Designing a minibinder against a bacterial DUF7674 family protein

The surface this binder covers on its target, a bacterial DUF7674 family protein, is built from several helices and the loops beside them. It mixes aromatic and aliphatic side chains with glutamates and stretches of exposed backbone. All structures and outcomes here are computed predictions, and none has been measured in an experiment.

The target sequence is: MISKETMMLPILQVAEGFKPIWNEFLDEWSNEDEFPVYLALSDLARYVSTLVEKSDVEELRDIFSVVEQWHLEGDKFVKEAATVGLLEDLQNTNVVGVGVPQKIEPFLLPQTKLWWQKVSLFWSEGKVIS

The 80-residue binder starts as: MRKYPDYDKVEMIANRLLRIKENPKLQELLEELKEKYPGIEALIEQLKEALEDDGPLPESAFEILAKYSEGIEEFFFPAF

This is the structural model for those sequences.
Amino acid sequence: MISKETMMLPILQVAEGFKPIWNEFLDEWSNEDEFPVYLALSDLARYVSTLVEKSDVEELRDIFSVVEQWHLEGDKFVKEAATVGLLEDLQNTNVVGVGVPQKIEPFLLPQTKLWWQKVSLFWSEGKVIS
Amino acid sequence: MRKYPDYDKVEMIANRLLRIKENPKLQELLEELKEKYPGIEALIEQLKEALEDDGPLPESAFEILAKYSEGIEEFFFPAF
């Protein structure tokens, strides 16, 4: 079972460019009782947006393989954070570039794609994510 | 500096409320929230002002969000 404390480790294994961003978070938040995972996921979304702009297909594929495991094997917090944290930020054009959400869709594996579509329906139609 | 349980989650809910207010397709949902949670409209205005100043959310906003968090979760989080 993937937990809040372990979910980001596989990202660091496949995304070398995200390591400096993560290290800044560790420096800033190491003295807090609770690590702000939703803020870290916003930075991951921005990093993914840069990969889309560079067409780094292999790193994008590896990152979304990790995200798929969050949906499959994550605990309640991890599944929530993957869906309403990361996926929601990846659809938010104040966080990622316009057109980036459409370019991410080919990388979505089955569980991630299921929740991606539910997030889209919430923002387009007001359908509660269930 | 955090003073409330689930600060990260409460801040995420605050950001989503602002996005809901600004989305013309979600106004029916917004009216439902206003009816169930009196004071949420004043909260949204406080959140808007805080973001304009790049400051932390006011303590009153955290108190309101923490009070509503059990009920609001069904609108924002999947049932897992």

Each mutant is made from the best design so far, the incumbent, and compared with it. Mutated residues always belong to the binder, and the residues they contact belong to the target.

We begin with serine in place of Met12 and glutamate in place of Asn23, a pair predicted to weaken binding greatly. Met12, in the first helix, rests on the target's Tyr38, while Asn23, in the following loop, hydrogen bonds to the backbone of Trp123. Serine offers less surface, and glutamate cannot donate that bond. The mutant has no reliable modelled pose, however, and either change could be responsible.

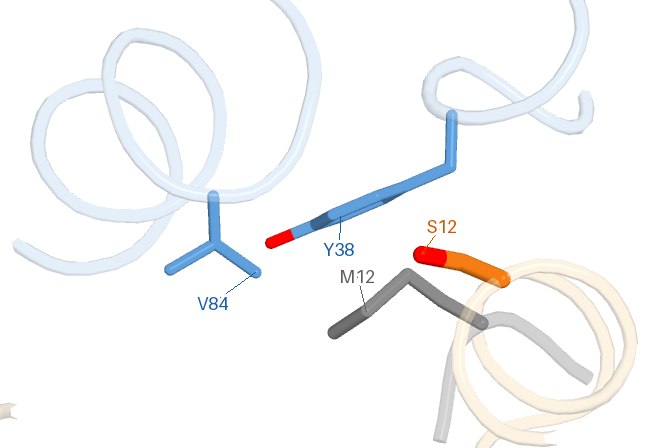
Serine in place of Met12 near the target's Tyr38 and Val84, with the old side chain gray, the new one orange and target residues blue. In every panel, a dashed line is a polar contact in that particular model; a bond that most other predictions lack is treated as absent in the text.

With asparagine in place of Arg16 and tyrosine in place of Arg19, predicted affinity decreases sharply. Both arginines sit in the first helix and form salt bridges with the target's Glu88, and Arg19 also lies against Asn92 and Trp123. Neither replacement is charged, but without a credible pose we cannot tell which loss matters.

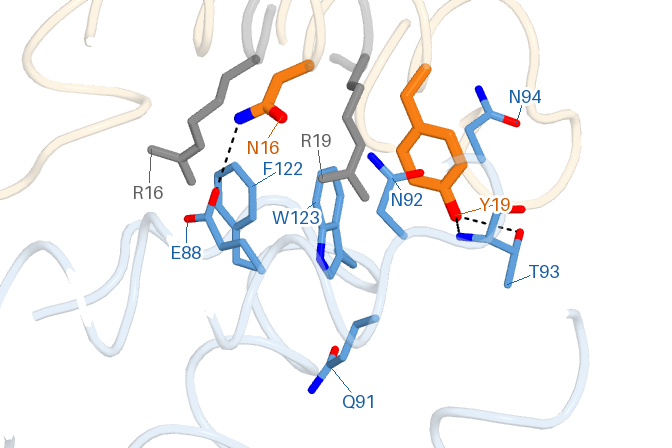
Asparagine in place of Arg16 and tyrosine in place of Arg19, near the target's Glu88, Asn92 and Trp123.

Glutamine in place of Asn23, with methionine in place of Glu74, scores far below the incumbent. Glu74, in the fourth helix, only grazes the target's Val128. Glutamine keeps the amide of Asn23 but may be too long for its bond to the Trp123 backbone. That remains a guess, since two residues change and the placement is uncertain.

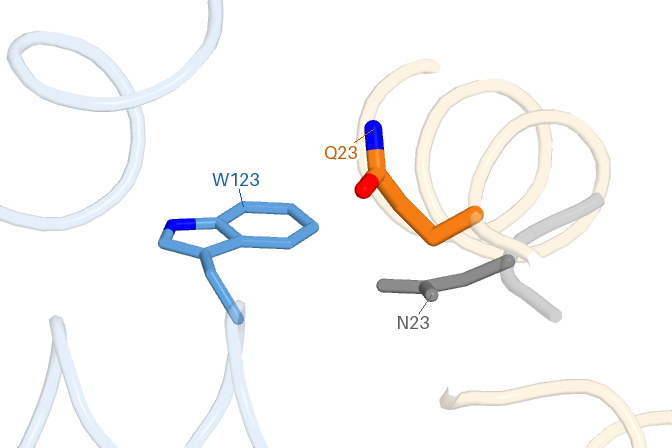
Glutamine in place of Asn23, beside the target's Trp123.

Leucine in place of Lys25 is predicted to destabilize the complex severely. This loop lysine leans on the target's Ser124, and the mutant finds no convincing pose. A branched, greasy side chain may suit that polar spot poorly, though so modest a contact hardly explains so large an effect.

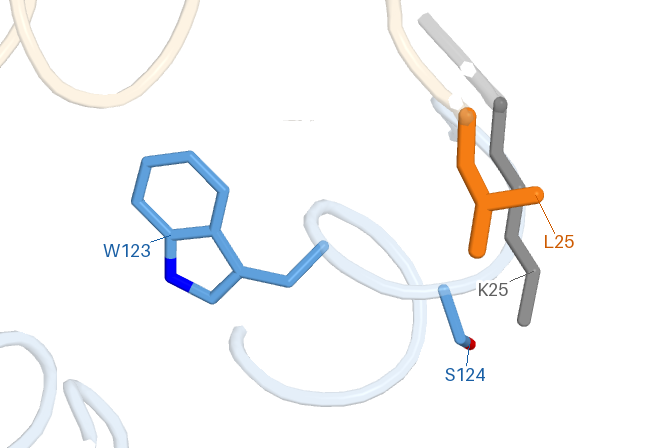
Leucine in place of Lys25, near the target's Trp123 and Ser124.

Next come valine in place of Leu26 and valine in place of Pro78, together predicted to diminish binding greatly. Both sit in loops, Leu26 against the target's Phe122 and Trp123, and Pro78 against Trp115 and Ile129. Valine shortens the reach of one and removes the rigidity of the other. Again the pose is unreliable, and the starting design remains the incumbent.

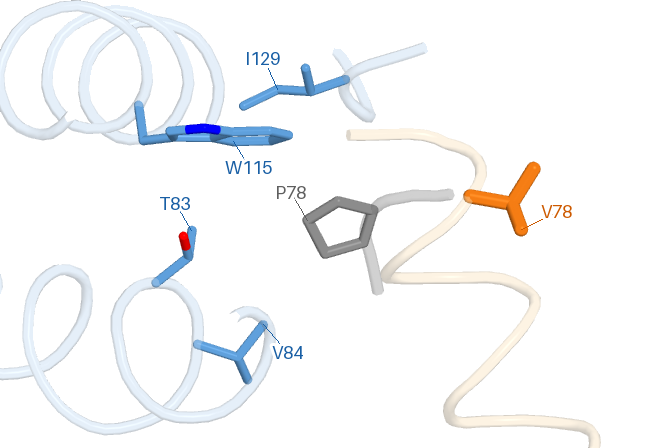
Valine in place of Pro78, near the target's Trp115 and Ile129.

Isoleucine in place of Arg16 scores far above the incumbent and replaces it. The salt bridge with the target's Glu88 disappears, although isoleucine still touches that residue. Elsewhere, the binder's Met12 gains Val84 and Asp8 gains Leu39, while a few contacts, including Pro78 with Trp115, are lost. A compact hydrophobic side chain may let the first helix settle better than a long charged one does.

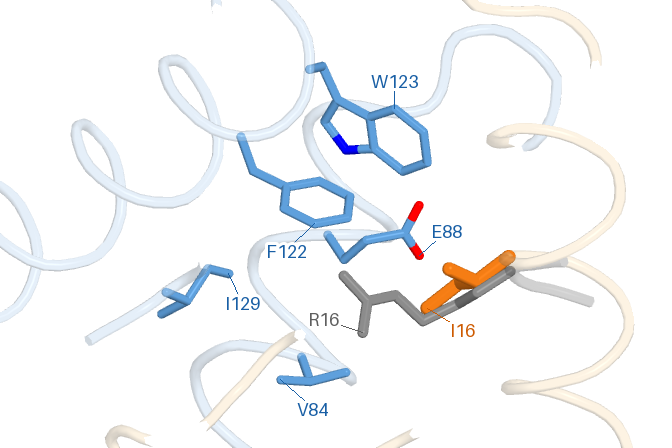
Isoleucine in place of Arg16, among the target's Val84, Glu88, Phe122 and Trp123.

Asparagine in place of Asp6 leaves predicted affinity about the same. In the loop before the first helix, Asp6 sits near the like charge of the target's Glu34. Asparagine removes that repulsion and makes a backbone hydrogen bond to Glu34, apparently to little effect, so it is not kept.

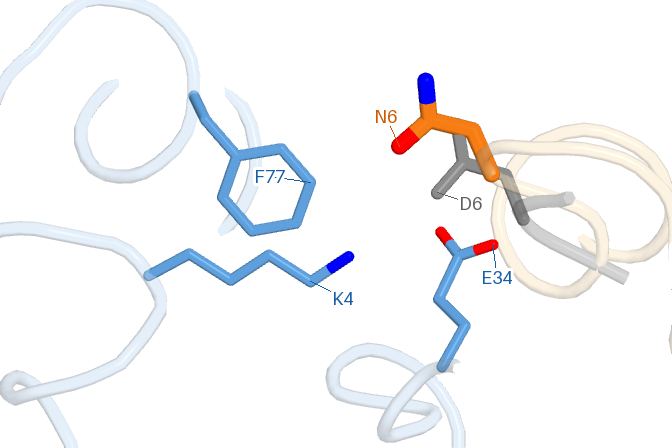
Asparagine in place of Asp6, near the target's Lys4 and Glu34.

Glutamine in place of Leu29 and glutamate in place of Ala79 are predicted to weaken binding substantially. In the second helix, position 29 trades packing on the target's Gly126 and Val128 for a hydrogen bond to the Gly126 backbone. In the tail, position 79 still touches Trp115 and Ser130 but loses Ile129, including a bond between the two backbones. Either polar replacement could be disturbing a close, largely nonpolar fit.

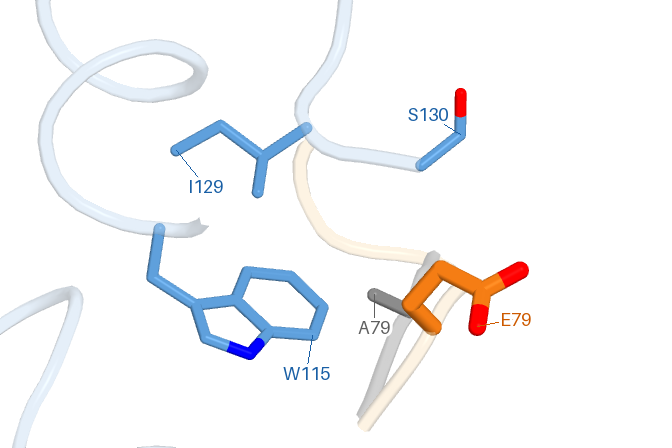
Glutamate in place of Ala79, near the target's Trp115, Ile129 and Ser130.

Predicted affinity decreases steeply with leucine in place of Phe77. From the binder's tail, the phenylalanine ring spans the target's Val84, Phe122 and Ile129, whereas leucine reaches only Val84. Being hydrophobic seems insufficient here, and the side chain probably needs breadth as well.

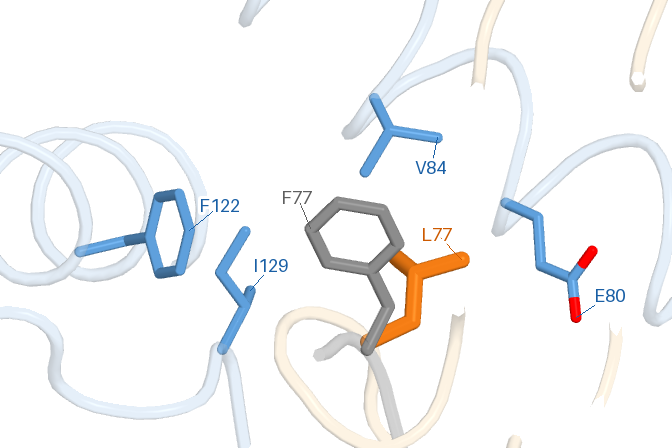
Leucine in place of Phe77, near the target's Val84, Phe122 and Ile129.

Methionine in place of Arg19, with tryptophan in place of Phe77, scores level with the incumbent, which stays. Methionine gives up the salt bridge with the target's Glu88 but still lies on Asn92 and Trp123. Tryptophan loses Phe122, as leucine did, yet holds Ile129 as well as Val84. Unless the effects cancel, packing may matter more than charge at 19, and another large ring can serve at 77.

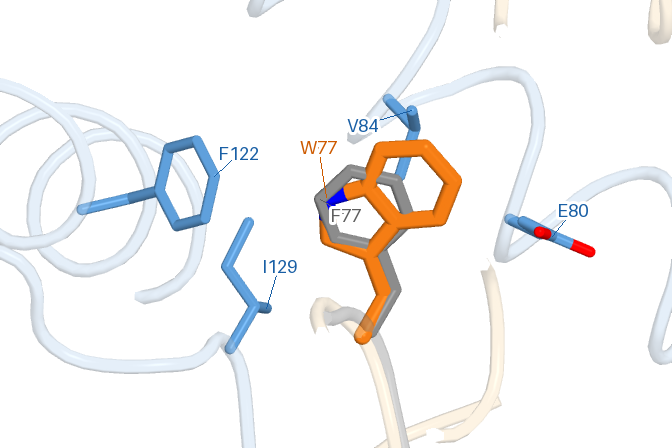
Tryptophan in place of Phe77, near the target's Val84, Phe122 and Ile129.

Arginine in place of Glu73 makes no real difference to predicted binding and is set aside. This fourth-helix position faces the target's Glu80, so the mutation turns a repulsion into a salt bridge. Any benefit may be offset elsewhere, as the binder's Leu26 loses Phe122 and Asp8 loses Leu39.

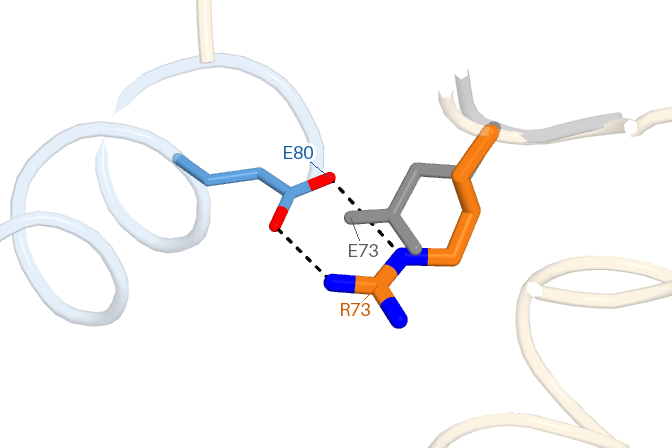
Arginine in place of Glu73, opposite the target's Glu80.

Leucine in place of Asp8 is predicted to destabilize the complex markedly. Near the start of the first helix, Asp8 hydrogen bonds to the backbone of the target's Val37 and Tyr38 and nestles against Pro36, Tyr38 and Leu39. Leucine cannot make those bonds and touches only Tyr38. The binder shifts, and its Lys9 and Met12 come off Tyr38, suggesting that the aspartate anchors this end of the helix.

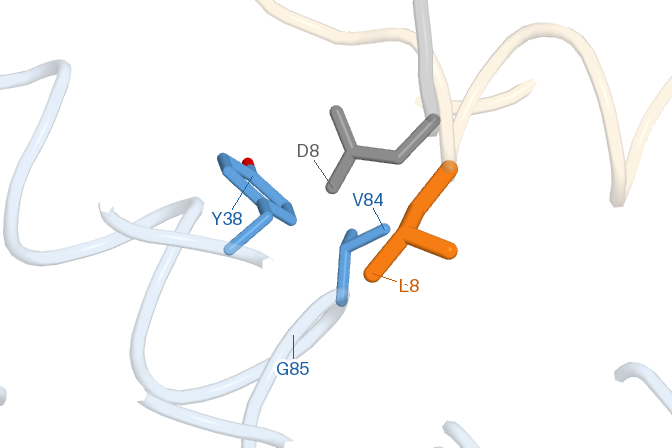
Leucine in place of Asp8, with the old binder laid onto the new pose, near the target's Tyr38, Val84 and Gly85.

Tryptophan in place of Tyr7 and histidine in place of Met12 are predicted to strengthen binding, and this mutant becomes the incumbent. Both lie in the first helix. Tyr7 has no lasting contact, but the larger tryptophan reaches the target's Trp29, Pro36 and Leu39. Histidine keeps methionine's contacts with Tyr38 and Val84, adds Gly85, and hydrogen bonds to Glu88 and the Val84 backbone. Both changes look useful, and the credit cannot be divided.

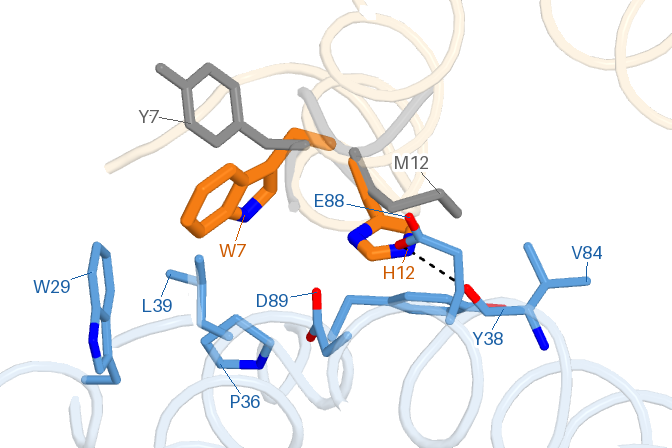
Tryptophan in place of Tyr7 and histidine in place of Met12, with the target's Trp29, Pro36, Tyr38, Leu39, Val84 and Glu88.

Histidine in place of Asp6 scores about even with the incumbent and is not adopted. It gives up both a salt bridge with the target's Lys4 and the repulsion from Glu34, and makes a backbone hydrogen bond to Glu34. As with asparagine, the position seems tolerant.

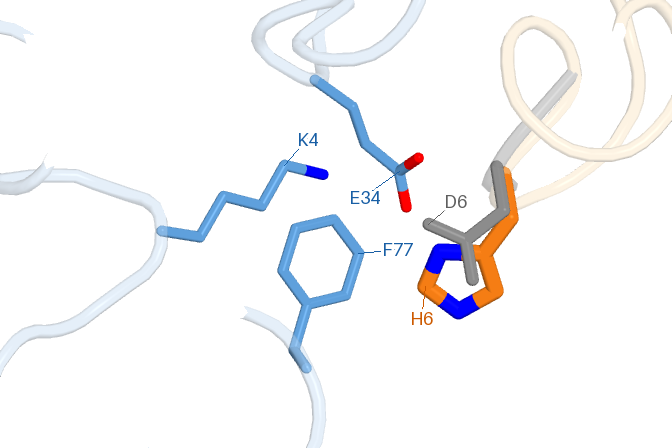
Histidine in place of Asp6, near the target's Lys4 and Glu34.

Arginine in place of Asp8 and alanine in place of Leu26 are predicted to diminish binding heavily. Arginine loses the bonds to the target's Val37 and Tyr38 backbone, and the binder's Trp7 comes away from Pro36 and Leu39. Alanine is too short to reach Phe122 or Trp123 and just brushes Gly126. Both ends of the interface suffer, so neither mutation can be singled out.

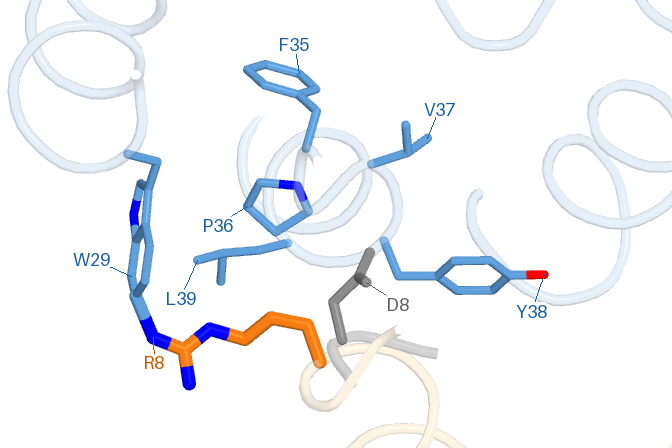
Arginine in place of Asp8, near the target's Pro36, Val37, Tyr38 and Leu39.

With phenylalanine in place of Leu26 and methionine in place of Glu73, predicted affinity holds steady, and the incumbent stays. Phenylalanine covers the target's Phe122, Trp123 and Gly126, just as leucine does. Methionine removes the repulsion from Glu80 and adds contact with Val84. Neither extra bulk at 26 nor charge relief at 73 brings an evident gain.

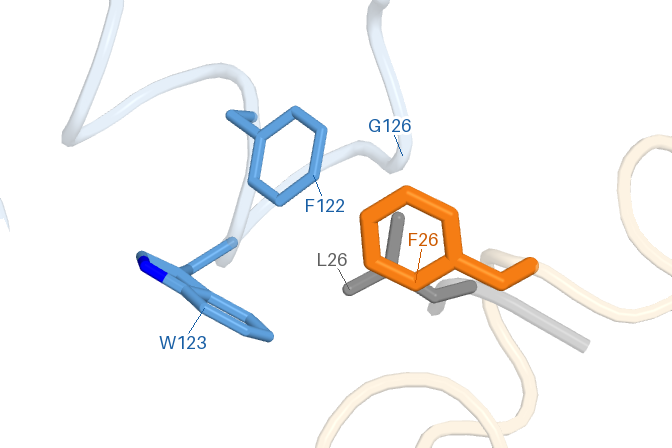
Phenylalanine in place of Leu26, against the target's Phe122, Trp123 and Gly126.

Arginine in place of Lys9, with leucine in place of Phe76, is predicted to stabilize the complex, and both are carried forward. In the first helix, arginine stays on the target's Tyr38 but lacks lysine's salt bridge with Glu80. In the fourth, leucine preserves the packing on Phe122 and the backbone bond with Ile129. The mutated residues' contacts do not explain the gain, though the binder's Asp8 adds a bond to the Leu39 backbone and Leu29 reaches Phe122.

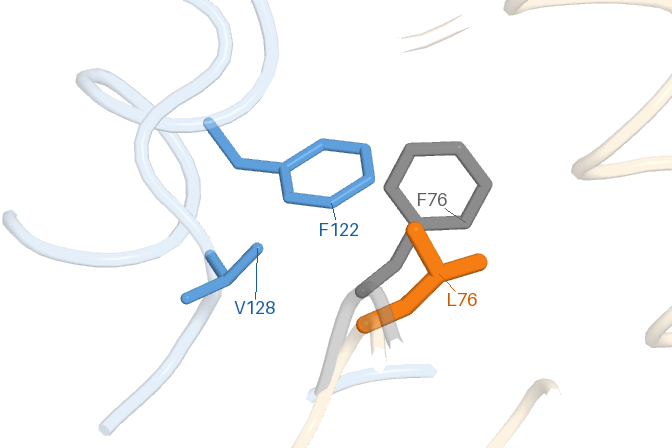
Leucine in place of Phe76, near the target's Phe122 and Val128.

Glutamate in place of Asp6 and histidine in place of Asp8 score below the incumbent. Glutamate keeps the backbone bond to the target's Glu34 and touches the target's Phe77. Histidine bonds to Glu34 and the backbone of Phe35 and Tyr38, but loses aspartate's bonds to Val37 and Leu39. Since position 6 tolerates other changes, position 8 is the likelier cause, and its new bonds may be a poor substitute.

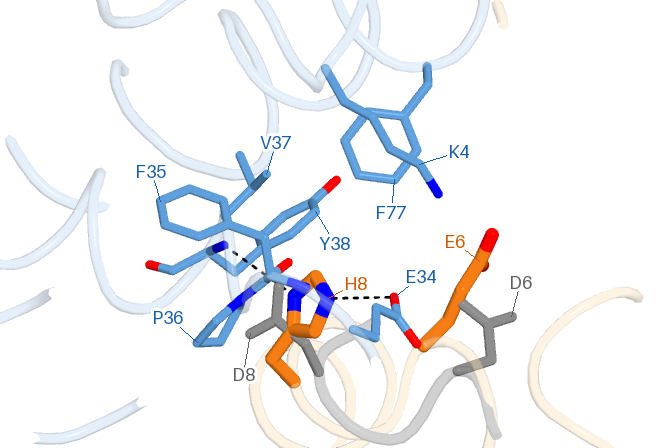
Glutamate in place of Asp6 and histidine in place of Asp8, near the target's Glu34, Phe35, Val37 and Tyr38.

The best design overall therefore carries Trp7, Arg9, His12, Ile16 and Leu76. It scores far above the starting design, and its interface is modelled with confidence.

Its sequence is: MRKYPDWDRVEHIANILLRIKENPKLQELLEELKEKYPGIEALIEQLKEALEDDGPLPESAFEILAKYSEGIEEFLFPAF

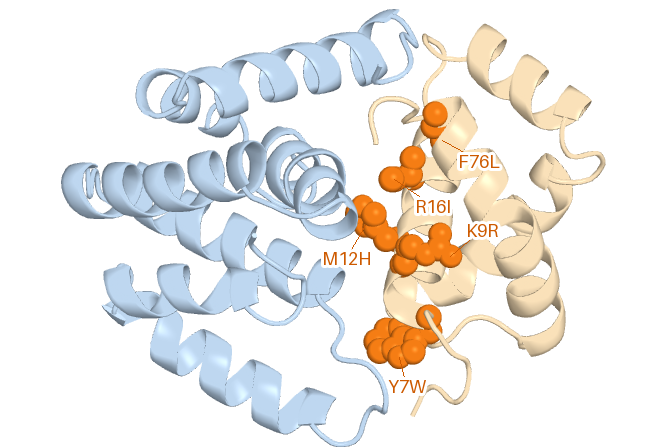
The final complex, with the target pale blue, the binder pale orange and the side chains that differ from the start as orange spheres.

For this target, the predictions favor a first helix anchored by aspartate at position 8, whose short side chain bonds to the target's backbone from Val37 to Leu39. They favor isoleucine over arginine at 16, even though it has no steady contact in the final model. Tryptophan at 7, against the target's Trp29 patch, and histidine at 12, between Tyr38 and Val84, are supported as a pair, as are arginine at 9 and leucine at 76.

Around the target's Phe122, Trp123 and Ile129, the models prefer hydrophobic cover: leucine or phenylalanine at binder position 26 and a large aromatic ring at 77. Lys25 is best kept, and so, on less direct evidence, are Asn23, Leu29, Pro78 and Ala79. Tidying the charges at 6 or 73 brings little predicted benefit. What the predictions advise against is replacing Asp8, shrinking the side chain at 77 and, more tentatively, shortening Leu26 or putting polar groups at 29 and 79.